The target was a bacterial PadR family transcriptional regulator.

Target sequence: MNRIRKSSKQTISVLKALLNDYPDWSYGYELSKQAELKSGTLYPILMRLSDRDYLDSKWEESPEAGRPPRHMYRLSTSGLRFAEEQIETSNAAKHAASFSTAGKQA

Starting nanobody, numbered sequentially rather than by an antibody scheme: EVQLVESGGGLVQAGGSLRLSCAASGFLFRYSQMGWYRQAPGKQRVVVASIAADGGTSYPDSVKGRFTISRDNAKNTVYLQMNSLKPEDTAVYYCAKRSTGTNIATHWGQGTQVTVSS

Here is the predicted structure of the unmutated complex.
Amino acid sequence: MNRIRKSSKQTISVLKALLNDYPDWSYGYELSKQAELKSGTLYPILMRLSDRDYLDSKWEESPEAGRPPRHMYRLSTSGLRFAEEQIETSNAAKHAASFSTAGKQA
Amino acid sequence: EVQLVESGGGLVQAGGSLRLSCAASGFLFRYSQMGWYRQAPGKQRVVVASIAADGGTSYPDSVKGRFTISRDNAKNTVYLQMNSLKPEDTAVYYCAKRSTGTNIATHWGQGTQVTVSS
Repeated sequence: MNRIRKSSKQTISVLKALLNDYPDWSYGYELSKQAELKSGTLYPILMRLSDRDYLDSKWEESPEAGRPPRHMYRLSTSGLRFAEEQIETSNAAKHAASFSTAGKQA
Repeated sequence: EVQLVESGGGLVQAGGSLRLSCAASGFLFRYSQMGWYRQAPGKQRVVVASIAADGGTSYPDSVKGRFTISRDNAKNTVYLQMNSLKPEDTAVYYCAKRSTGTNIATHWGQGTQVTVSS
């Protein structure tokens, strides 16, 4: 198995938003606002996560009268592990870079 | 499922301090936005502090400088330090998990009473 590849900053932002709402389901517009991404960037990320089985999706079950149901998203079980690994890897990289600079001075 | 259990409420004299705790379970606490709300008799429930997963905090002007929200991710616990308490701070205080997309509380604890005597 190859090492886990680092996700983009934009993908990390989407994963954080999904983790924040878990176990609740999230609408795409909520994820867009939290991650500060436009739909043209957000939805390809959601599709790639879904293609890798990291995302569950469903339609809103009881939409308000006169409205079509909206698509909802939540991390799958494997998606949860992936998201935590990616965020931890990102934090470790930031932390190691900070200590590496300080350690060189010592 | 999601459970939030508040503690630390009680009776305190005006000018005094209290620290509220909220033990959380059933969700990924370290990645969640949390808040403290209060409801005085005959009033609506209102937010008095919020804390993002990354530790960023927000307060309304009515409590800014007196209340401090904090979190301990190792203990899955959120705190509210309340200093310089006033009789108008008397309320039931609630811990809440908040949705990042709407900033609306989606899960609540049962609440803890805080009474500030003059």

All structures and binding outcomes described here were computed, not measured.

## Trial 1: Y31F+K97E

Y31F+K97E was predicted to be unfavorable for binding. In the starting binder, Tyr31 of CDR1 lay against the target's Leu19, Glu84 and Ile87. Lys97 of CDR3 hydrogen-bonded to the target backbone at Asn20 and Asp21 and formed a salt bridge with Asp24.

The variant could not be placed reliably on the target. Glutamate cannot donate those hydrogen bonds and would probably repel the aspartates, but this trial alone could not separate the two replacements. The start remained the working design.

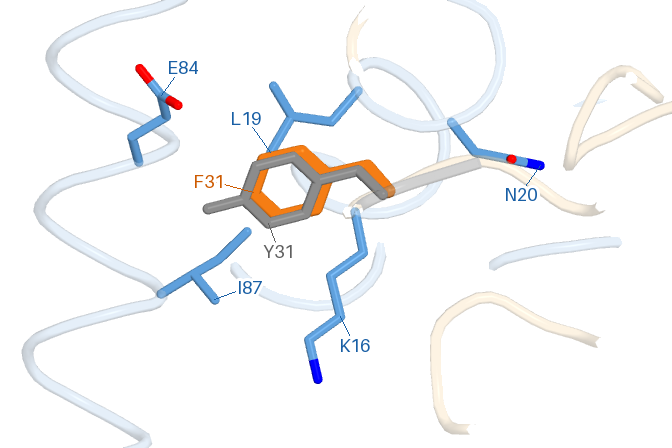
Y31F laid onto the earlier pose, with the old side chain gray, the new one orange, and target residues including Leu19, Glu84 and Ile87 blue. These views use one predicted model apiece and draw its polar contacts as dashes; the discussion ignores those that don't recur across predictions.

## Trial 2: Y31F

After Y31F alone, predicted affinity was on a par with the working design, and the replacement was not kept. The binder's Phe31 met the same target residues as tyrosine had: Leu19, Glu84 and Ile87. The hydroxyl therefore seemed dispensable, which pointed to K97E as the likely source of the previous loss.

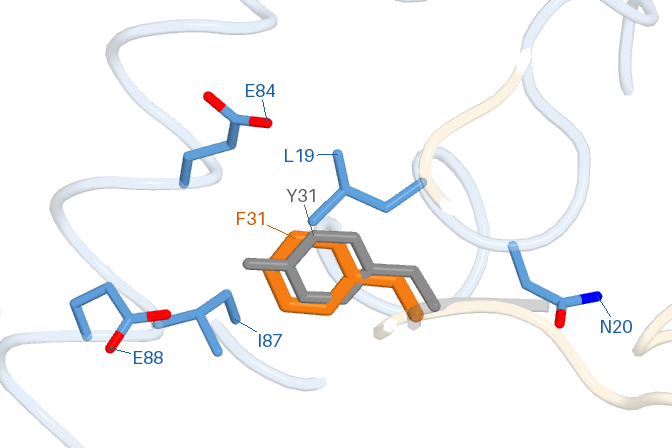
Y31F beside target Leu19, Asn20, Glu84, Ile87 and Glu88.

## Trial 3: Y31R

For Y31R, the computed binding outlook was negative. No dependable pose emerged to show what became of the ring's contacts with target Leu19, Glu84 and Ile87. Arginine might seem a natural partner for the glutamate, but a flexible, charged side chain was probably a poor substitute for a ring lying on nonpolar atoms.

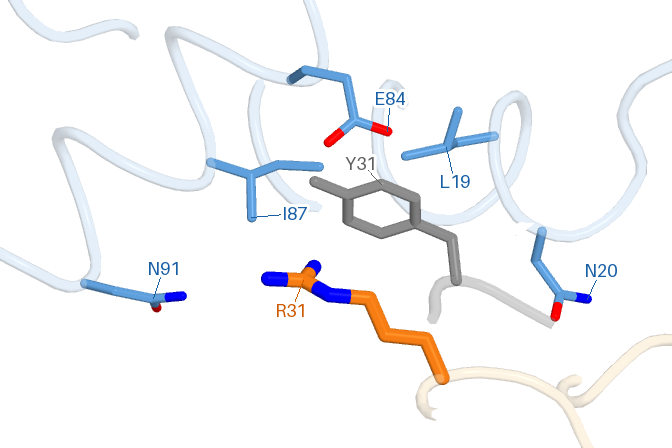
Y31R with target Leu19, Asn20, Glu84, Ile87 and Asn91.

## Trial 4: Y31L+S99D

With Y31L+S99D, the binder was expected to hold the target more loosely. The pair removed the CDR1 ring from target Leu19, Glu84 and Ile87, and changed a CDR3 serine that had only grazed target Asn20, Asp21 and Glu30. The new pose was uncertain. Leucine offers less flat surface than tyrosine, and aspartate brought negative charge toward an acidic patch, so either could have contributed.

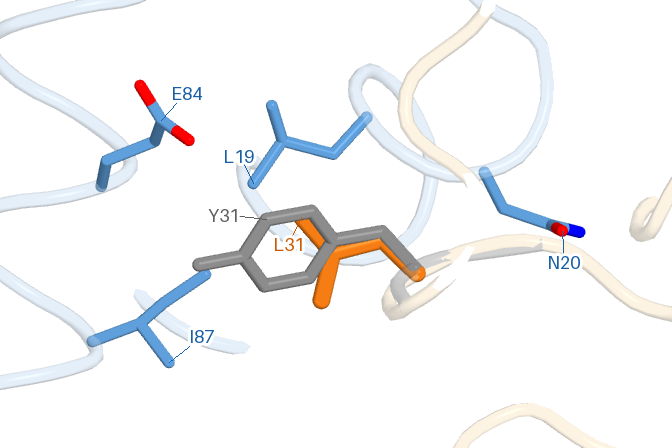
Y31L laid onto the earlier pose, near target Leu19, Asn20, Glu84 and Ile87.

## Trial 5: G101E

In the model, G101E appeared to leave the binder worse at binding. Gly101 of CDR3 had made marginal contact with target Glu30, and the variant had no trustworthy placement. Repulsion between the two glutamates was one plausible cause. Another was that the loop needed glycine, which can adopt backbone angles that are difficult for other residues.

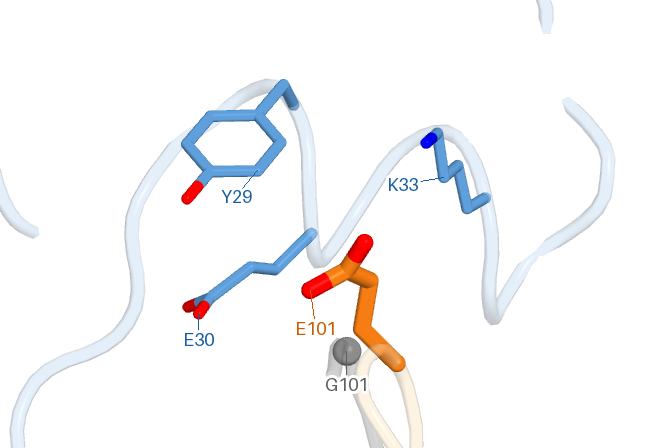
G101E laid onto the earlier pose, near target Tyr29, Glu30 and Lys33.

## Trial 6: T100I

T100I was favorable for predicted binding. Thr100 of CDR3 had hydrogen-bonded to target Asn20 and Asp21 and rested against Asn20 and Gln34. Isoleucine gave up those bonds and settled against target Lys16, Ala17 and Asn20. Elsewhere, the binder's framework Val2 left target Pro23, and its Thr106 lost a hydrogen bond to target Asp24.

This stretch of target helix apparently suited a hydrophobic side chain. Polar groups must shed water before bonding to each other, so burying nonpolar surface can be worth more than the hydrogen bonds it displaces. T100I entered the working design.

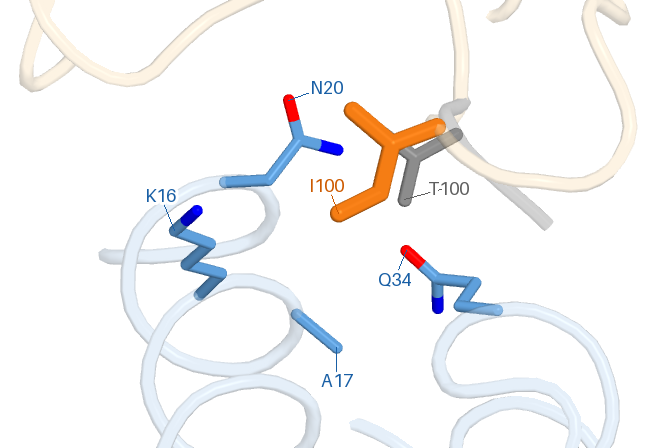
T100I with the old binder laid onto the new pose, beside target Lys16, Ala17, Asn20 and Gln34.

## Trial 7: R98Q

After R98Q, the binder showed a large gain in predicted affinity over the working design. Arg98 of CDR3 had scarcely reached target Asn20, whereas Gln98 hydrogen-bonded to it through the binder's backbone. Gln33 of CDR1 gained a backbone hydrogen bond to the same asparagine. The binder's Ile100 lost contact with target Ala17 but gained packing and a backbone hydrogen bond with target Gln34.

Because the new bonds used the binder's main chain, the benefit was probably indirect: removing the long, charged arginine may have let the loops seat better. R98Q was carried forward.

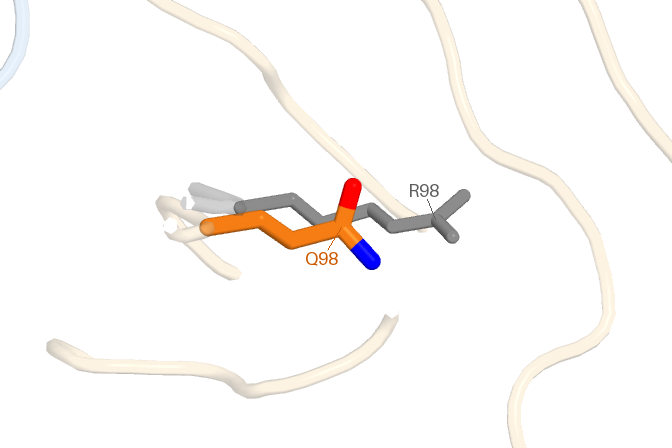
R98Q, with no target residue close enough to be drawn.

## Trial 8: S32P

The modelled outlook for S32P was negative. Ser32 of CDR1 had only brushed target Asn20. Proline made fuller contact there, but the binder's neighboring Tyr31 lost its contact with target Ile87. Proline adds bulk and restricts the backbone, and either effect could have shifted the loop. The working design kept serine.

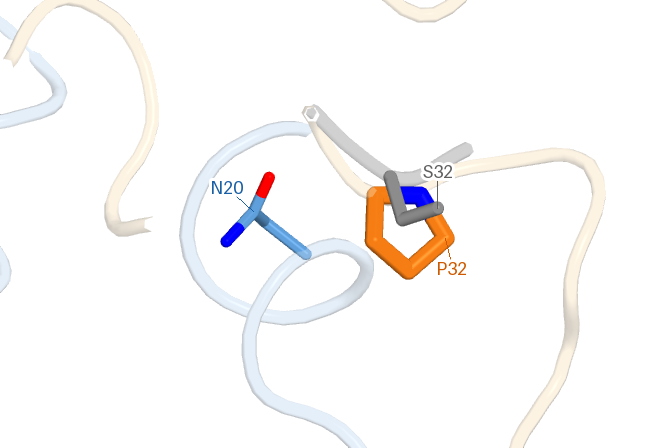
S32P next to target Asn20.

## Trial 9: S99N

With S99N, the binder was predicted to hold the target about as tightly as the working design did. Serine and asparagine at this CDR3 position both rested against target Gln34. The amide found no additional partner, consistent with the unchanged outcome, and the replacement was not adopted.

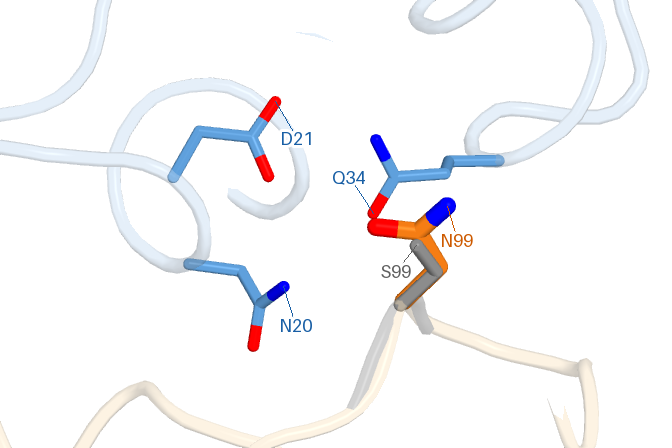
S99N with target Asn20, Asp21 and Gln34.

## Trial 10: S32N

In the model, S32N left the binder far worse at binding. Its Asn32 pressed against target Asn20, which serine had hardly touched, and its Val2 regained contact with target Pro23. These added contacts did not explain the loss. As with proline, a larger residue may have disturbed the fit around target Asn20, where the binder's backbone made hydrogen bonds.

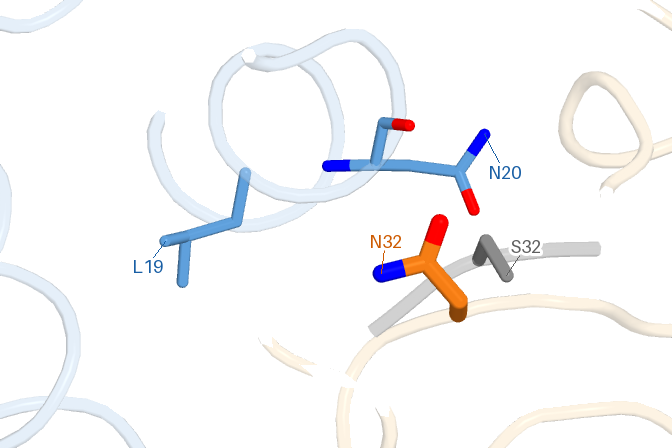
S32N beside target Leu19 and Asn20.

## Trial 11: S99Y+I100M

S99Y+I100M was computed to be favorable for binding. In CDR3, Ser99 had leaned only on target Gln34, while Tyr99 also covered target Asp21 and Glu30. The binder's Met100 preserved isoleucine's contacts with target Lys16, Asn20 and Gln34, including the backbone hydrogen bond to Gln34, and reached Ala17 as well.

A broad, uncharged ring can lie across acidic side chains without repelling them, and flexible methionine can follow the contours of a helix. Either or both may have helped, since neither was tested alone. Both joined the working design.

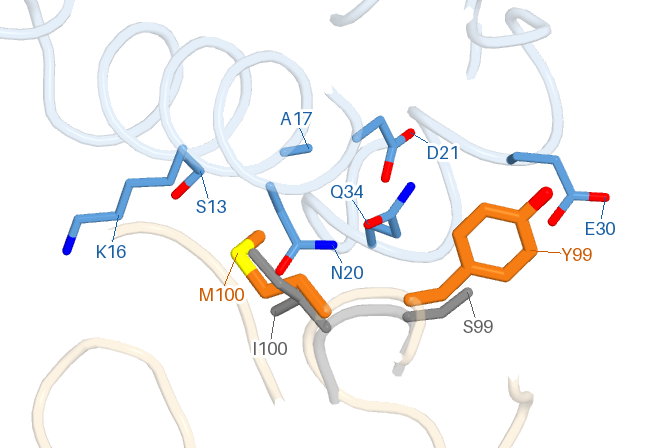
S99Y+I100M among target residues including Lys16, Ala17, Asn20, Asp21, Glu30 and Gln34.

## Trial 12: Y31M+K97N

After Y31M+K97N, predicted affinity fell far below that of the working design. By this stage, the binder's Tyr31 lay on target Leu19 and Glu84, and its Lys97 hydrogen-bonded to the backbone of target Asn20. The variant gave no reliable complex. Methionine lacked the ring, and asparagine was perhaps too short to reach the target backbone, but their shares of the loss could not be separated.

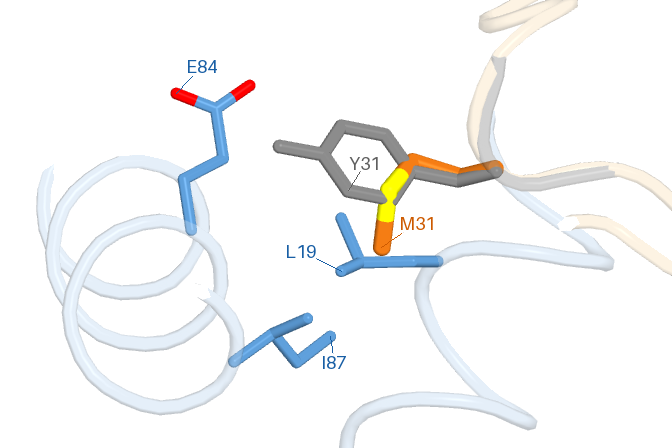
Y31M laid onto the earlier pose, near target Leu19, Glu84 and Ile87.

## Trial 13: Y31I

Y31I had a strongly negative predicted outlook for binding. Tyrosine's contacts with target Leu19 and Glu84 gave way to an unresolved pose. Isoleucine is hydrophobic, but it branches close to the backbone and has neither the reach nor the flat face of a ring. Set beside the tolerated phenylalanine, this suggested that binder position 31 depended on aromatic shape.

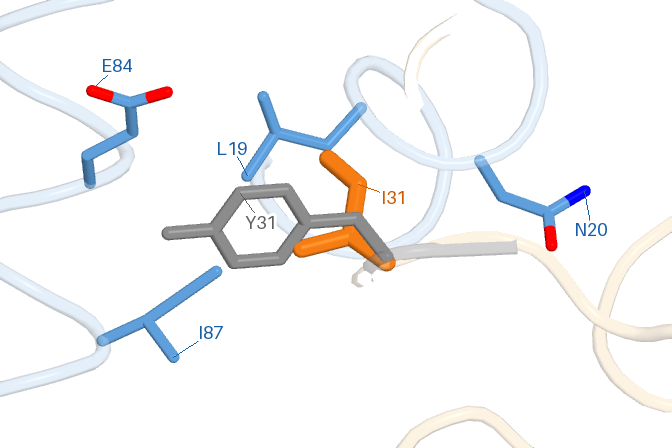
Y31I laid onto the earlier pose, near target Leu19, Asn20, Glu84 and Ile87.

## Trial 14: S32M

With S32M, the binder was expected to bind far more loosely. Its Ser32 had lightly touched target Leu19 and Asn20, and the methionine variant could not be positioned with confidence. Proline, asparagine and methionine differ widely in chemistry, yet all are larger than serine and all fared worse. Limited room was the simplest inference.

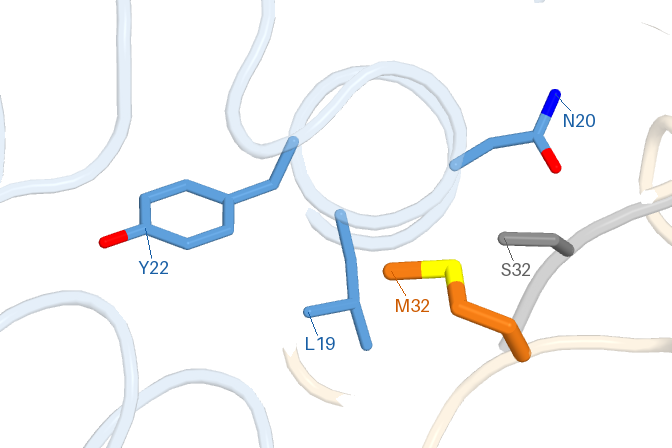
S32M with target Leu19, Asn20 and Tyr22.

## Trial 15: Y31S+H107Y

As modelled, Y31S+H107Y made the binder much worse at binding. Serine removed the CDR1 ring from target Leu19 and Glu84, while tyrosine replaced a CDR3 histidine in glancing contact with target Asp24. The new contacts could not be established. Earlier results made Y31S the likelier cause, although this pair alone could not show it.

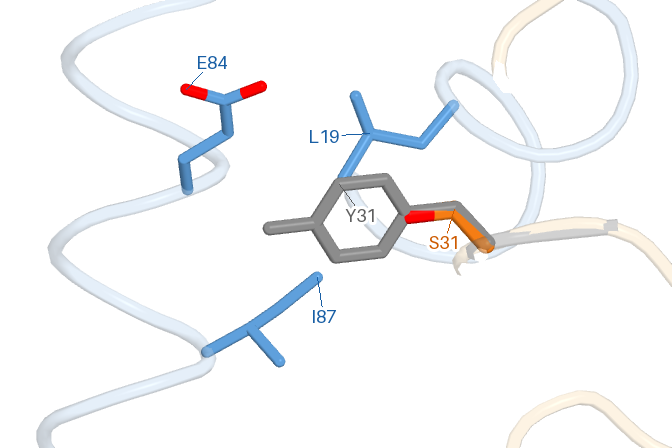
Y31S laid onto the earlier pose, near target Leu19, Glu84 and Ile87.

## Trial 16: K97Y

K97Y was predicted to be highly unfavorable for binding. The binder's Lys97 had donated a hydrogen bond to the backbone of target Asn20, and no convincing pose was found with tyrosine. A slender, positively charged side chain probably suited this acidic part of the target better than a rigid ring. That reading also fitted the losses in the pairs containing K97E and K97N.

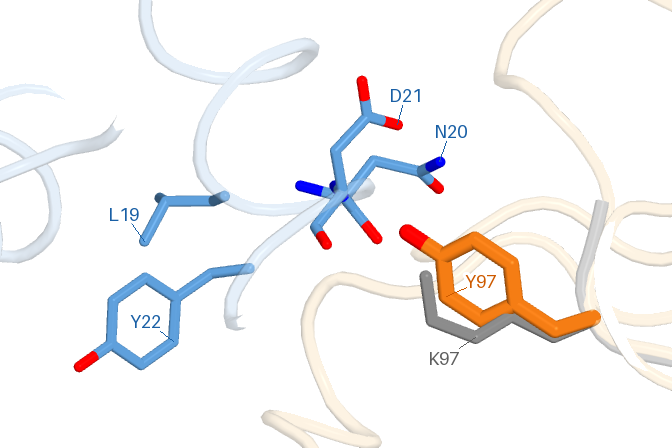
K97Y laid onto the earlier pose, near target Leu19, Asn20, Asp21 and Tyr22.

## Trial 17: H107Y

After H107Y alone, computed affinity roughly matched that of the working design. The binder's Tyr107 lay against target Asp24 and hydrogen-bonded to it, where histidine had made little contact. The new bond may merely have replaced one with water. H107Y was not kept, but its neutrality pointed to Y31S as the cause of the loss in trial 15.

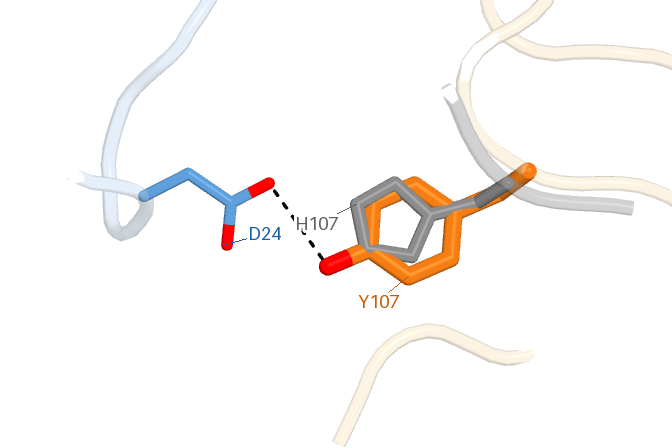
H107Y next to target Asp24.

## Trial 18: Q33T+H107R

For Q33T+H107R, the predicted binding outlook was neutral. In CDR1, Thr33 retained glutamine's backbone hydrogen bond to target Asn20 and added one from its side chain. In CDR3, Arg107 turned histidine's faint contact with target Asp24 into a salt bridge. The cost of shedding water may have offset these bonds, or the two replacements may have cancelled each other. The working design was unchanged.

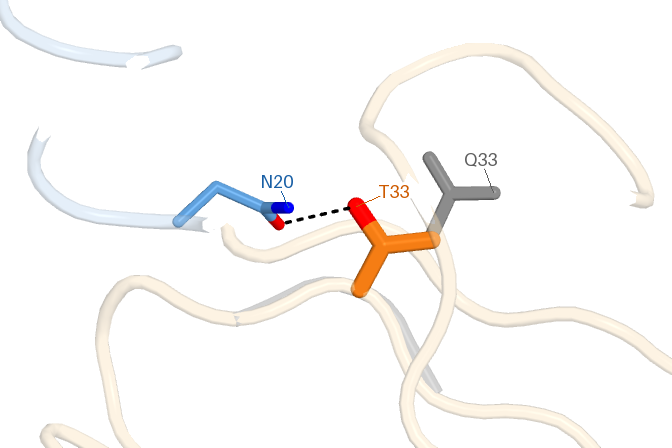
Q33T next to target Asn20.

## What the predictions favored

The best design overall carried R98Q+S99Y+T100M relative to the start and was predicted to bind far better than it.

Final sequence: EVQLVESGGGLVQAGGSLRLSCAASGFLFRYSQMGWYRQAPGKQRVVVASIAADGGTSYPDSVKGRFTISRDNAKNTVYLQMNSLKPEDTAVYYCAKQYMGTNIATHWGQGTQVTVSS

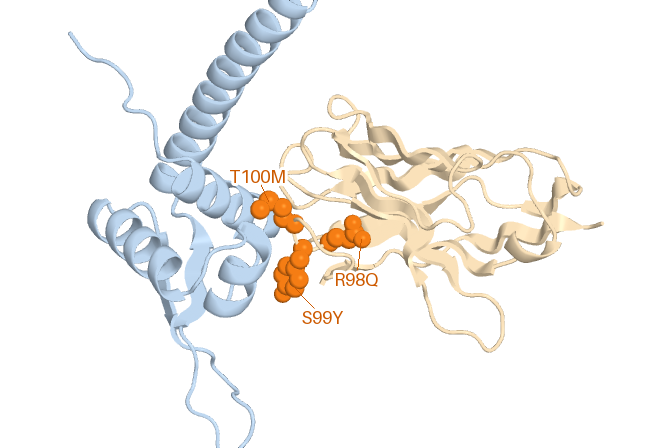
The whole final complex, with the target pale blue, the binder pale orange, and the side chains that differ from the start as orange spheres.

The modelled interface centered on target Asn20, which hydrogen-bonded with the backbone of the binder's Gln33 and Gln98 and with the side chain of its Lys97. In CDR3, the predictions favored lysine at 97 and glutamine over arginine at 98. They also favored a hydrophobic residue at 100 against target Lys16, Ala17 and Asn20. The best combination paired methionine there with tyrosine at 99, which covered target Asp21, Glu30 and Gln34.

In CDR1, the predictions favored an aromatic ring at 31 against target Leu19 and Glu84, and a small serine at 32. The binder's Leu28 rested on target Tyr22 but was never varied. Extra polar contacts from binder positions 33 and 107 brought no net predicted gain. The binder replacements to avoid, by these predictions, were nonaromatic residues at 31, larger residues at 32, loss of the lysine at 97, and probably acidic residues in CDR3 facing the target's Asp21, Asp24 and Glu30.